Target, peptidylglycine monooxygenase from Rhabditida: MFFPTIFLLSLSITYPCLAWFHFGHEDPQQKQQFLPEGVQSTDLRMPSVRIEKNDTYLCTAFPLDADEEHYIVSFEPLANQHQIHHMLLFGCEMPGSDEPAWDCGEMSSSNAGYSRSPVCASQPDIIYAWARGAPKLNLPKGVGFRVGGEANSQFLVLQVHYMHQMKGEDNSGVRLLHTEEPQPRMAGTLLLATDGRMAPKKTV

Starting nanobody, numbered sequentially along the chain: EVKLVESGGGLVQPGGSLRLSCAASGSISRYGIVGWYRQTPGKQRDLVADIDVYGSTNYGDSVKGRFTISRDNTKNTVYLQMNSLKPEDTAVYYCYGRPYVSNNYWGQGTQVTVSS

Backbone model:
């Protein structure tokens, strides 16, 4: 019997925010969530960054699993609407930096106390775009964005555009719902950039 | 195929020390978080410690100050240094790793017994 099965069937503390039974302070949002069977949630968040200048672009990278593919079916912004102008999620073969966070701004970069590097070391692929005020994105039933396994992208890179300097630290990001079950149709990116709304497009 | 293999378990006297190791067959840097859980018979599995790619650590209350987790990405290994061991630390210790947007991976477990 594998512990992944026990982990999935248990309200145990293997997911730190869900372990209210043992800690008495589980994330109430996690306990209230209803996830369809076979669907998992992963949060991709900025690593407690400080924003000391207006118009700052920061990136952080998340390595994908080369041995297992999953299909993203939903993107939910986890953003403070007053500080964040937009967020982008990229697929990279290699991130532009190995630092926890880096300045990935192109034309509007400031000297924000972060090293400057591109989003990816090579050509980035845009997976998701969000602008302030946009709702979460649920892909159509039977559609998933394939990540991991033999995909060319080995990393996801989150870019967050901060309009203003802010007090304290920020952990804004994106919540992904994903499944290991292959979807009949795979999403691809044909991004028609607008004020932060992205229309899903099917590939194949 | 990803495999996590624990080593370093065994029998130790109270007040003693052990170091557990967890070797990954692939690159351990792919795990956004790696760590250890433990389980005693008849009880739920408890978090012992975990560590992310940036070195940020999280410890269970009962081991804080006595146990230290570390990861060495160049050796594909996670270590758990266990000091000041108590009989209550007797359990099967499981290594785990969580890649982003994937399932958790678990080792087979190693027994730690703290007994005079």

All structures and effects on binding described here are computational predictions, not measurements.

## Candidate 1: positions 54 and 103

Y54->F with N103->Q is predicted to give a far worse binder. In the parent sequence, Y54 in CDR2 lies against target P47 and P100 and hydrogen-bonds to T60, while N103 in CDR3 bonds to target Q40, E68 and E180. The variant has no reliable placement, so neither the missing hydroxyl nor the longer amide can be singled out.

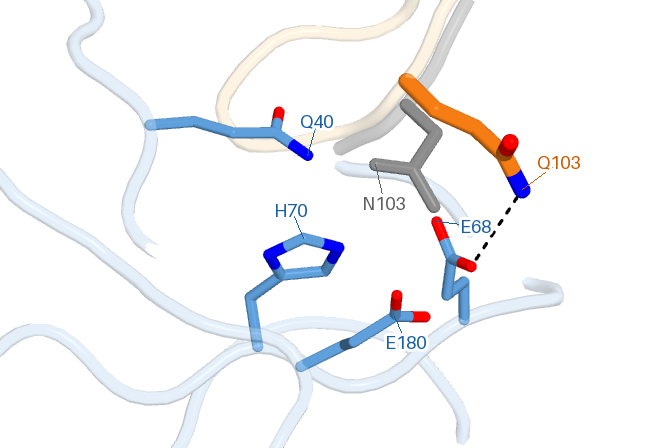
N103->Q, with the old side chain gray, the new one orange, and target Q40, E68, H70 and E180 blue. Only one of the repeated predictions is pictured each time, with dashes for its possible hydrogen bonds; the discussion ignores those that don't recur across predictions.

## Candidate 2: position 30

Carrying R30->W, the binder falls far below the parent sequence in predicted binding. R30 in CDR1 only grazes target residues P63 to A66, yet tryptophan leaves the binding mode uncertain. A bulky, rigid ring may not fit beside this loop.

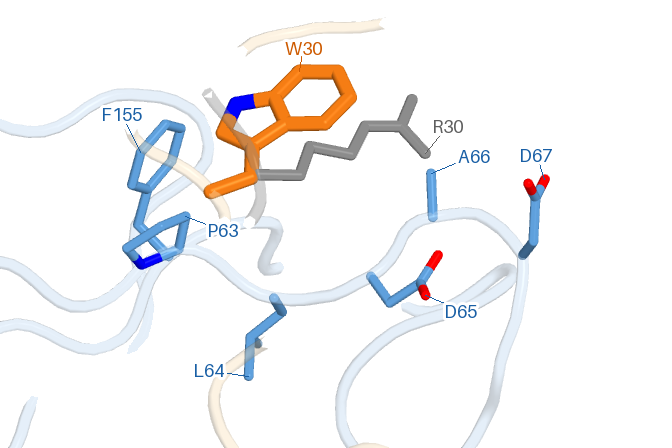
R30->W beside target P63 to D67 and F155.

## Candidate 3: positions 104 and 105

Modelled binding is essentially unaltered by N104->V and Y105->K in CDR3, and neither is kept. V104 merely brushes target Q40. Y105 packs against and hydrogen-bonds to target D65, whereas lysine forms salt bridges with D65 and E68. The binder shifts, losing the P99 contact and S102 hydrogen bond with target D65, which may cancel the benefit of pairing charges.

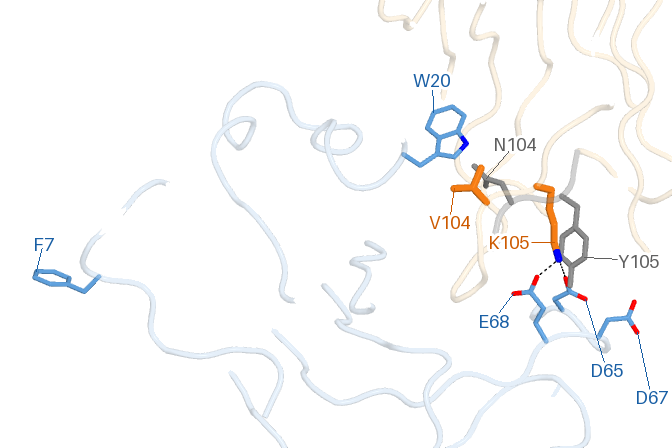
N104->V and Y105->K with target F7, W20, D65, D67 and E68.

## Candidate 4: position 101

The V101->Q variant is expected to lose a great deal of affinity. V101 in CDR3 nestles among target L64, V147 and H178, and with glutamine no convincing complex emerges. This largely nonpolar patch probably disfavors a polar side chain.

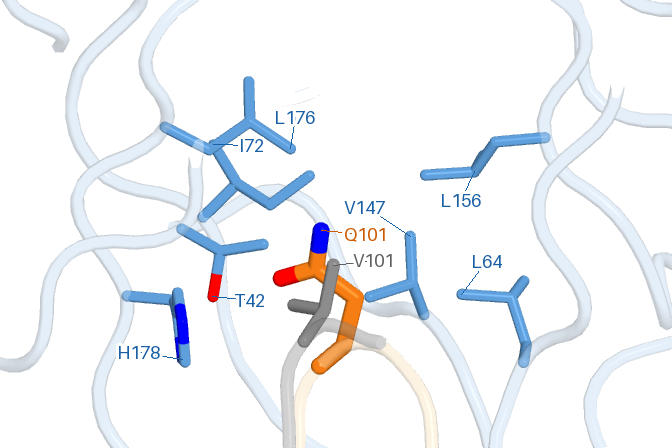
V101->Q laid onto the parent pose, among target L64, V147, L156 and H178.

## Candidate 5: positions 100 and 102

Y100->H with S102->Y: by prediction, a much poorer binder. In CDR3, Y100 rests on target L44, F62 and P63, and S102 hydrogen-bonds to target D65 and E68. The variant cannot be placed with confidence. A smaller, more polar ring at 100 or crowding at 102 could be responsible.

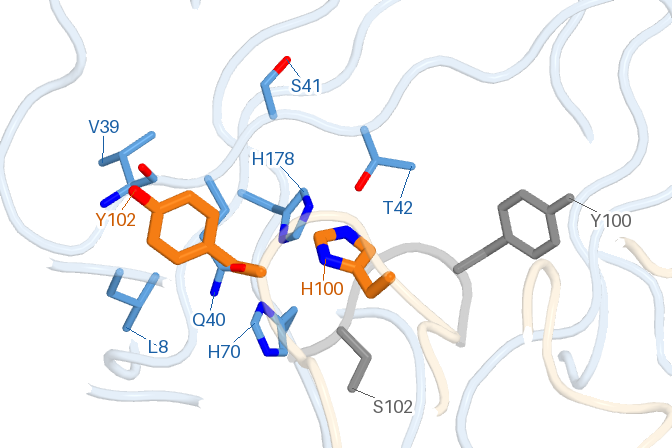
Y100->H and S102->Y laid onto the parent pose, near target Q40, T42, H70 and H178.

## Candidate 6: position 103

With N103->S, the binder outperforms the parent sequence in predicted binding, and the change is carried forward. Serine keeps the side-chain and backbone hydrogen bonds to target E68 but gives up those to Q40 and E180. The contacts alone do not explain the gain, though a shorter side chain may settle more easily here.

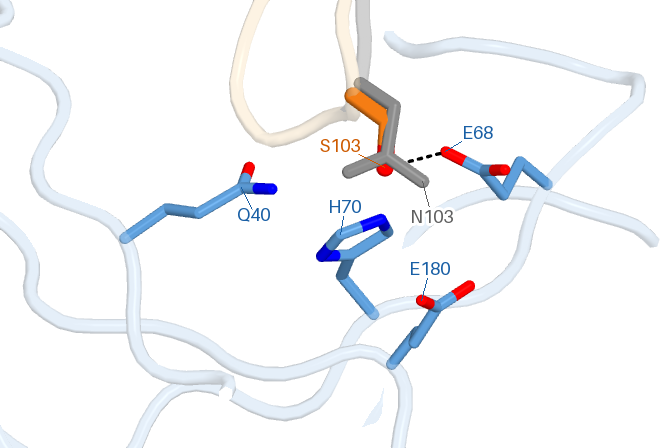
N103->S with target Q40, E68, H70 and E180.

## Candidate 7: position 105

The prediction for Y105->H is severely impaired binding. Tyrosine packs against and hydrogen-bonds to target D65, while histidine scarcely reaches D65 or E68. Binder S102 also stops packing against D65. Histidine is probably too short to replace the hydroxyl and, being mostly uncharged, lacks the salt bridges that lysine offers.

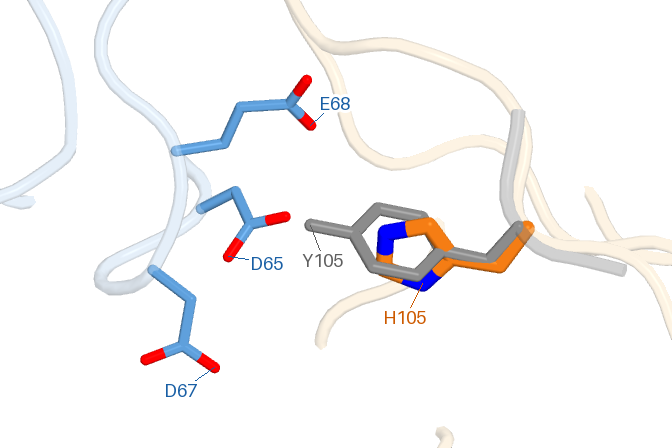
Y105->H beside target D65, D67 and E68.

## Candidate 8: positions 30 and 101

The variant with R30->I and V101->S is expected to lose affinity sharply. In the parent sequence, R30 bonds to the backbone of target L64 and V101 occupies the nonpolar patch. The variant has no dependable pose. As with glutamine, a polar residue at 101 is a plausible cause, but I30 may contribute.

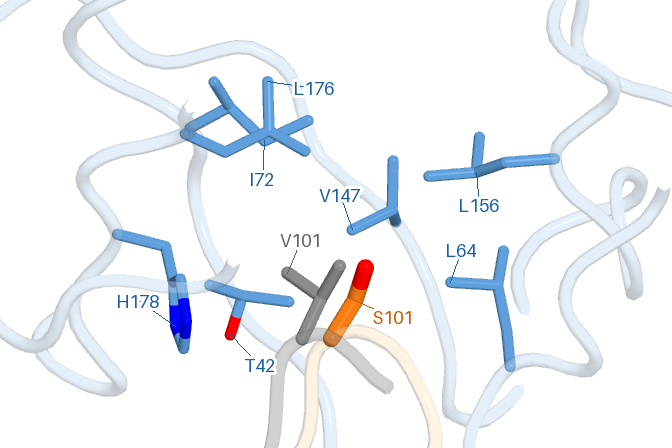
V101->S laid onto the parent pose, among target L64, V147, L156 and H178.

## Candidate 9: positions 54 and 105

Y54->V with Y105->R is computed to be a worse binder. Valine loses the hydrogen bond to target T60 and barely reaches P47. Arginine forms salt bridges with target D65 and E68, but binder P99 and S102 no longer pack against D65, and binder E1 approaches the like-charged target D67. These costs may together outweigh the new charge pairs.

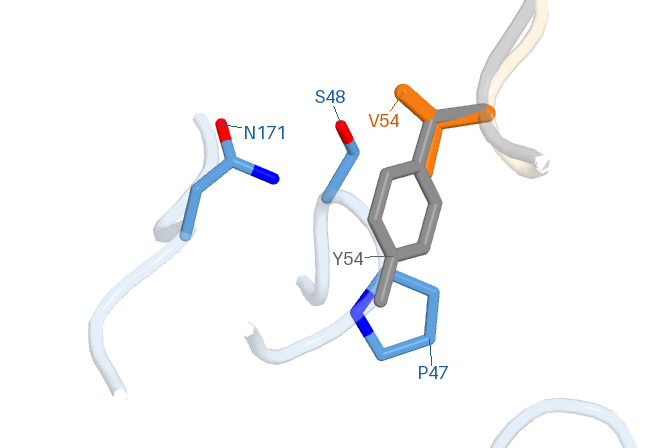
Y54->V near target P47, S48 and N171, with the old binder laid onto the new pose.

## Candidate 10: positions 32 and 54

Bearing G32->Y and Y54->L, the binder surpasses the parent sequence in modelled binding, and both changes are kept. G32 in CDR1 has no stable contact, whereas tyrosine lies against target T42 and D43 and hydrogen-bonds to the D43 backbone. L54 trades its predecessor's contacts for packing against target R45, and binder S103 gains a backbone bond to target H70. The new hold on the target strand plausibly helps, though neither change is tested alone.

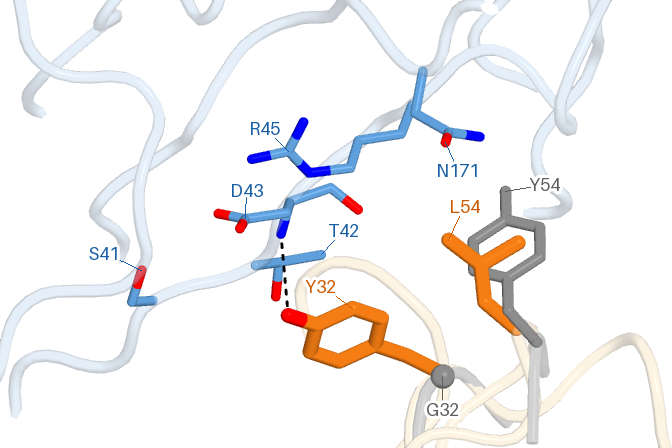
G32->Y and Y54->L near target T42, D43 and R45, with the old binder laid onto the new pose.

## Candidate 11: positions 30 and 55

For R30->N with G55->D, computed binding is about the same, so the parent sequence stays. Asparagine rests against target P63 as arginine does, and position 55 in CDR2 makes no lasting contact either way. The preserved contacts fit a neutral result.

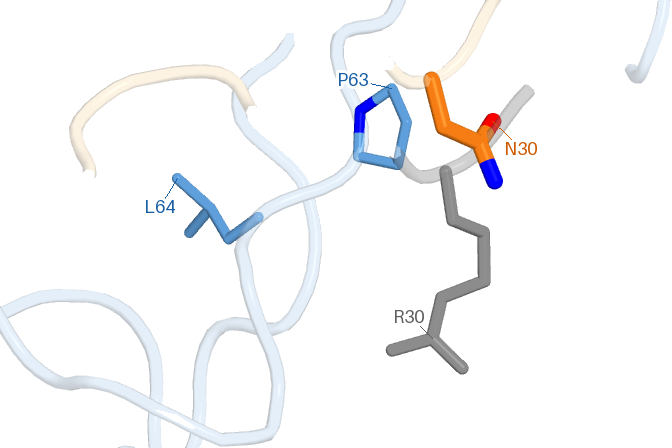
R30->N beside target P63 and L64.

## Candidate 12: position 98

The R98->S variant is predicted to lose much of its affinity. R98 in CDR3 lies along target Q40 and hydrogen-bonds to T42 and the S41 backbone, none of which serine holds. Binder Y32 also loses its grip on target D43, suggesting that the long arginine both binds this strand and steadies the tyrosine. A new contact between L54 and target P47 does not appear to compensate.

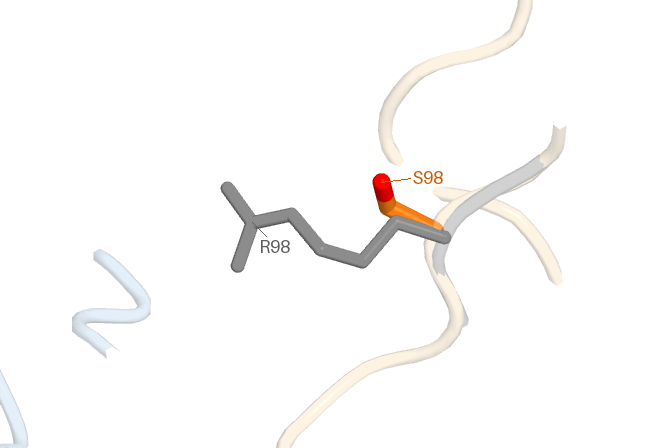
R98->S, with the old binder laid onto the new pose and no target residue close enough to draw.

## Candidate 13: positions 30 and 99

R30->K with P99->Y: a far weaker binder in the model. R30 sits against target P63 and P99 in CDR3 against target D65, but the variant's placement is unresolved. Since lysine is a conservative replacement, losing a proline that may shape CDR3 is the likelier, though unproven, cause.

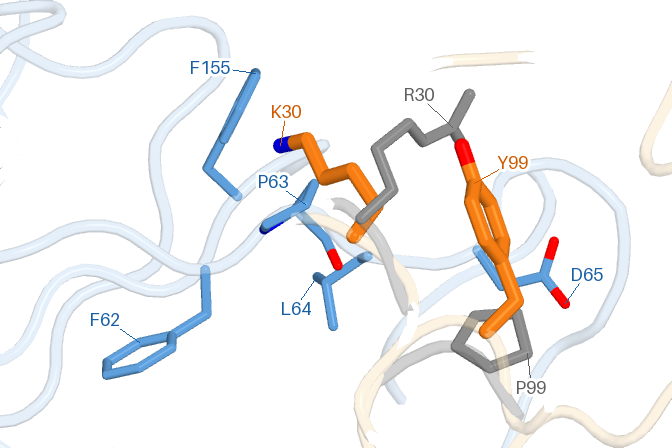
R30->K and P99->Y laid onto the parent pose, near target F62 to D65 and F155.

## Candidate 14: positions 54 and 102

With L54->S and S102->H, the binder underperforms the parent sequence in predicted binding. S54 loses the packing against target R45. H102 touches target D65 and E68 but hydrogen-bonds to D67 instead of to them, and binder S103 loses a bond to target H70. Added contacts from binder Y100, V101 and Y105 seem insufficient to offset these losses.

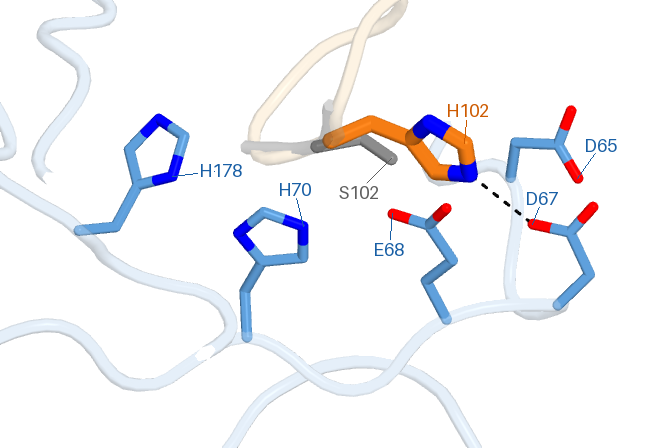
S102->H among target D65, D67, E68, H70 and H178.

## Candidate 15: positions 32 and 104

Modelling Y32->W with N104->D gives greatly impaired binding. Tryptophan still covers target T42 and D43 but loses the backbone hydrogen bond, and binder P99 comes away from target D65. Residue 104 only skims target Q40 before and after. The missing hydroxyl may matter, as may extra negative charge near an acidic surface.

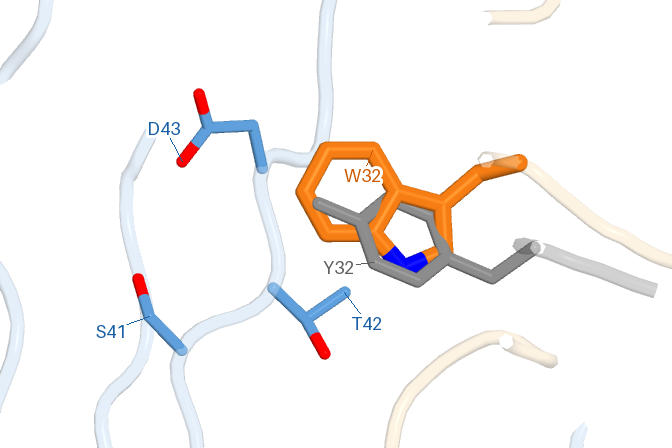
Y32->W beside target S41, T42 and D43.

## Candidate 16: positions 34 and 103

The variant with V34->M and S103->R is expected to gain affinity, and becomes the parent sequence. Serine's hydrogen bonds to target E68, H70 and E180 give way to packing and a salt bridge with E68, which binder S102 stops bonding to. Binder I28, R30 and Y100 gain contacts with target D65, A61 and T42, respectively. Charge pairing is a plausible reason, although residue 34 in CDR1, with no steady target contact in either form, could act indirectly.

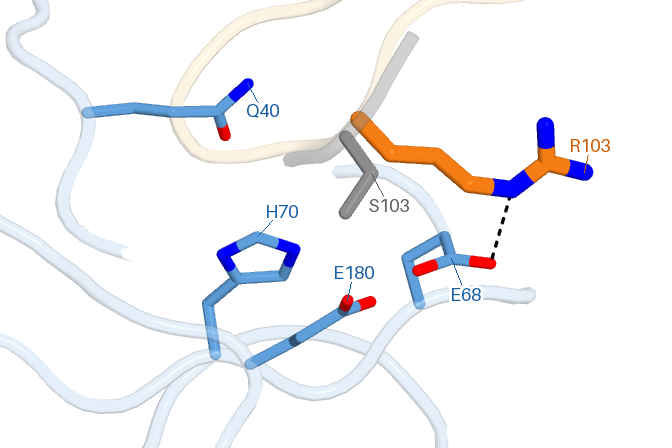
S103->R with target Q40, E68, H70 and E180.

## Candidate 17: position 30

R30->S is predicted to be a neutral change and is not kept. Serine retains the contact with target P63 but drops the hydrogen bond to the A61 backbone, which therefore seems dispensable.

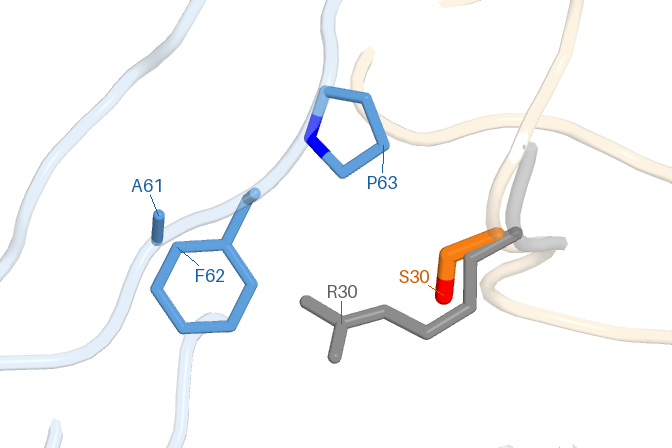
R30->S beside target A61, F62 and P63.

## Candidate 18: position 32

Carrying Y32->L, the binder trails the parent sequence by a wide margin in predicted binding. No trustworthy pose remains. Leucine has neither the ring that covers target T42 and D43 nor a hydroxyl for the D43 backbone, and the result suggests that hydrophobic bulk alone is not enough.

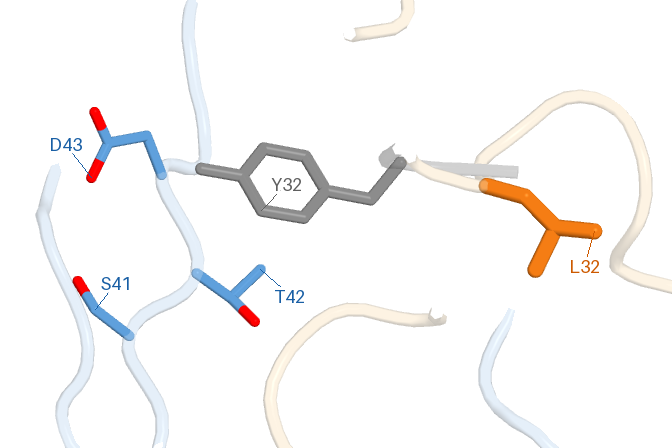
Y32->L laid onto the parent pose, beside target S41, T42 and D43.

## What the predictions favor

The best design is candidate 16, which differs from the start by G32->Y, V34->M, Y54->L and N103->R: EVKLVESGGGLVQPGGSLRLSCAASGSISRYYIMGWYRQTPGKQRDLVADIDVLGSTNYGDSVKGRFTISRDNTKNTVYLQMNSLKPEDTAVYYCYGRPYVSRNYWGQGTQVTVSS

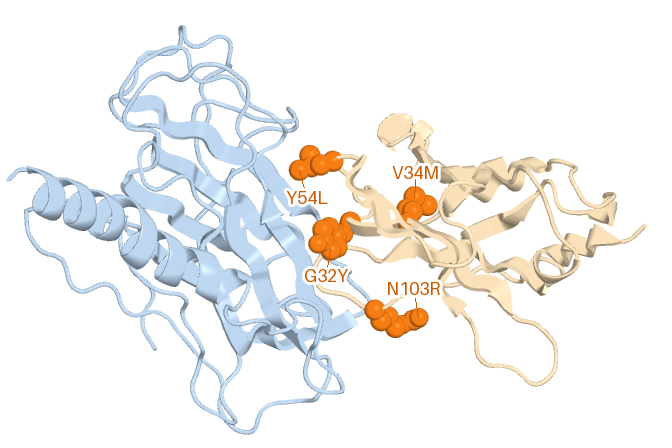
The final complex, with the target pale blue, the binder pale orange and the changed side chains as orange spheres.

This design is predicted to bind far better than the start, with a confidently modelled interface carried mainly by CDR3. Along the target strand from Q40 to D43, the predictions favor R98 and Y32, side chains that both pack and reach the backbone with hydrogen bonds. At the nonpolar center they favor a small hydrophobic V101 against target L64 and H178. Binder Y100, on target L44, F62 and P63, and the adjacent P99 also look worth keeping, though each is changed only in a pair.

Facing the acidic target D65 and E68, the favored residues donate hydrogen bonds or carry positive charge: S102, R103 and Y105. Extra salt bridges do not guarantee a gain, as neither candidate with lysine or arginine at 105 improves. Leucine at 54 supplies packing against target R45, and position 30 tolerates serine or asparagine.

The predictions argue against a polar residue at 101, serine at 98, leucine at 32, histidine at 105 and tryptophan at 30. On the weaker evidence of paired changes, they also discourage rings at 102, tryptophan at 32 and small side chains at 54.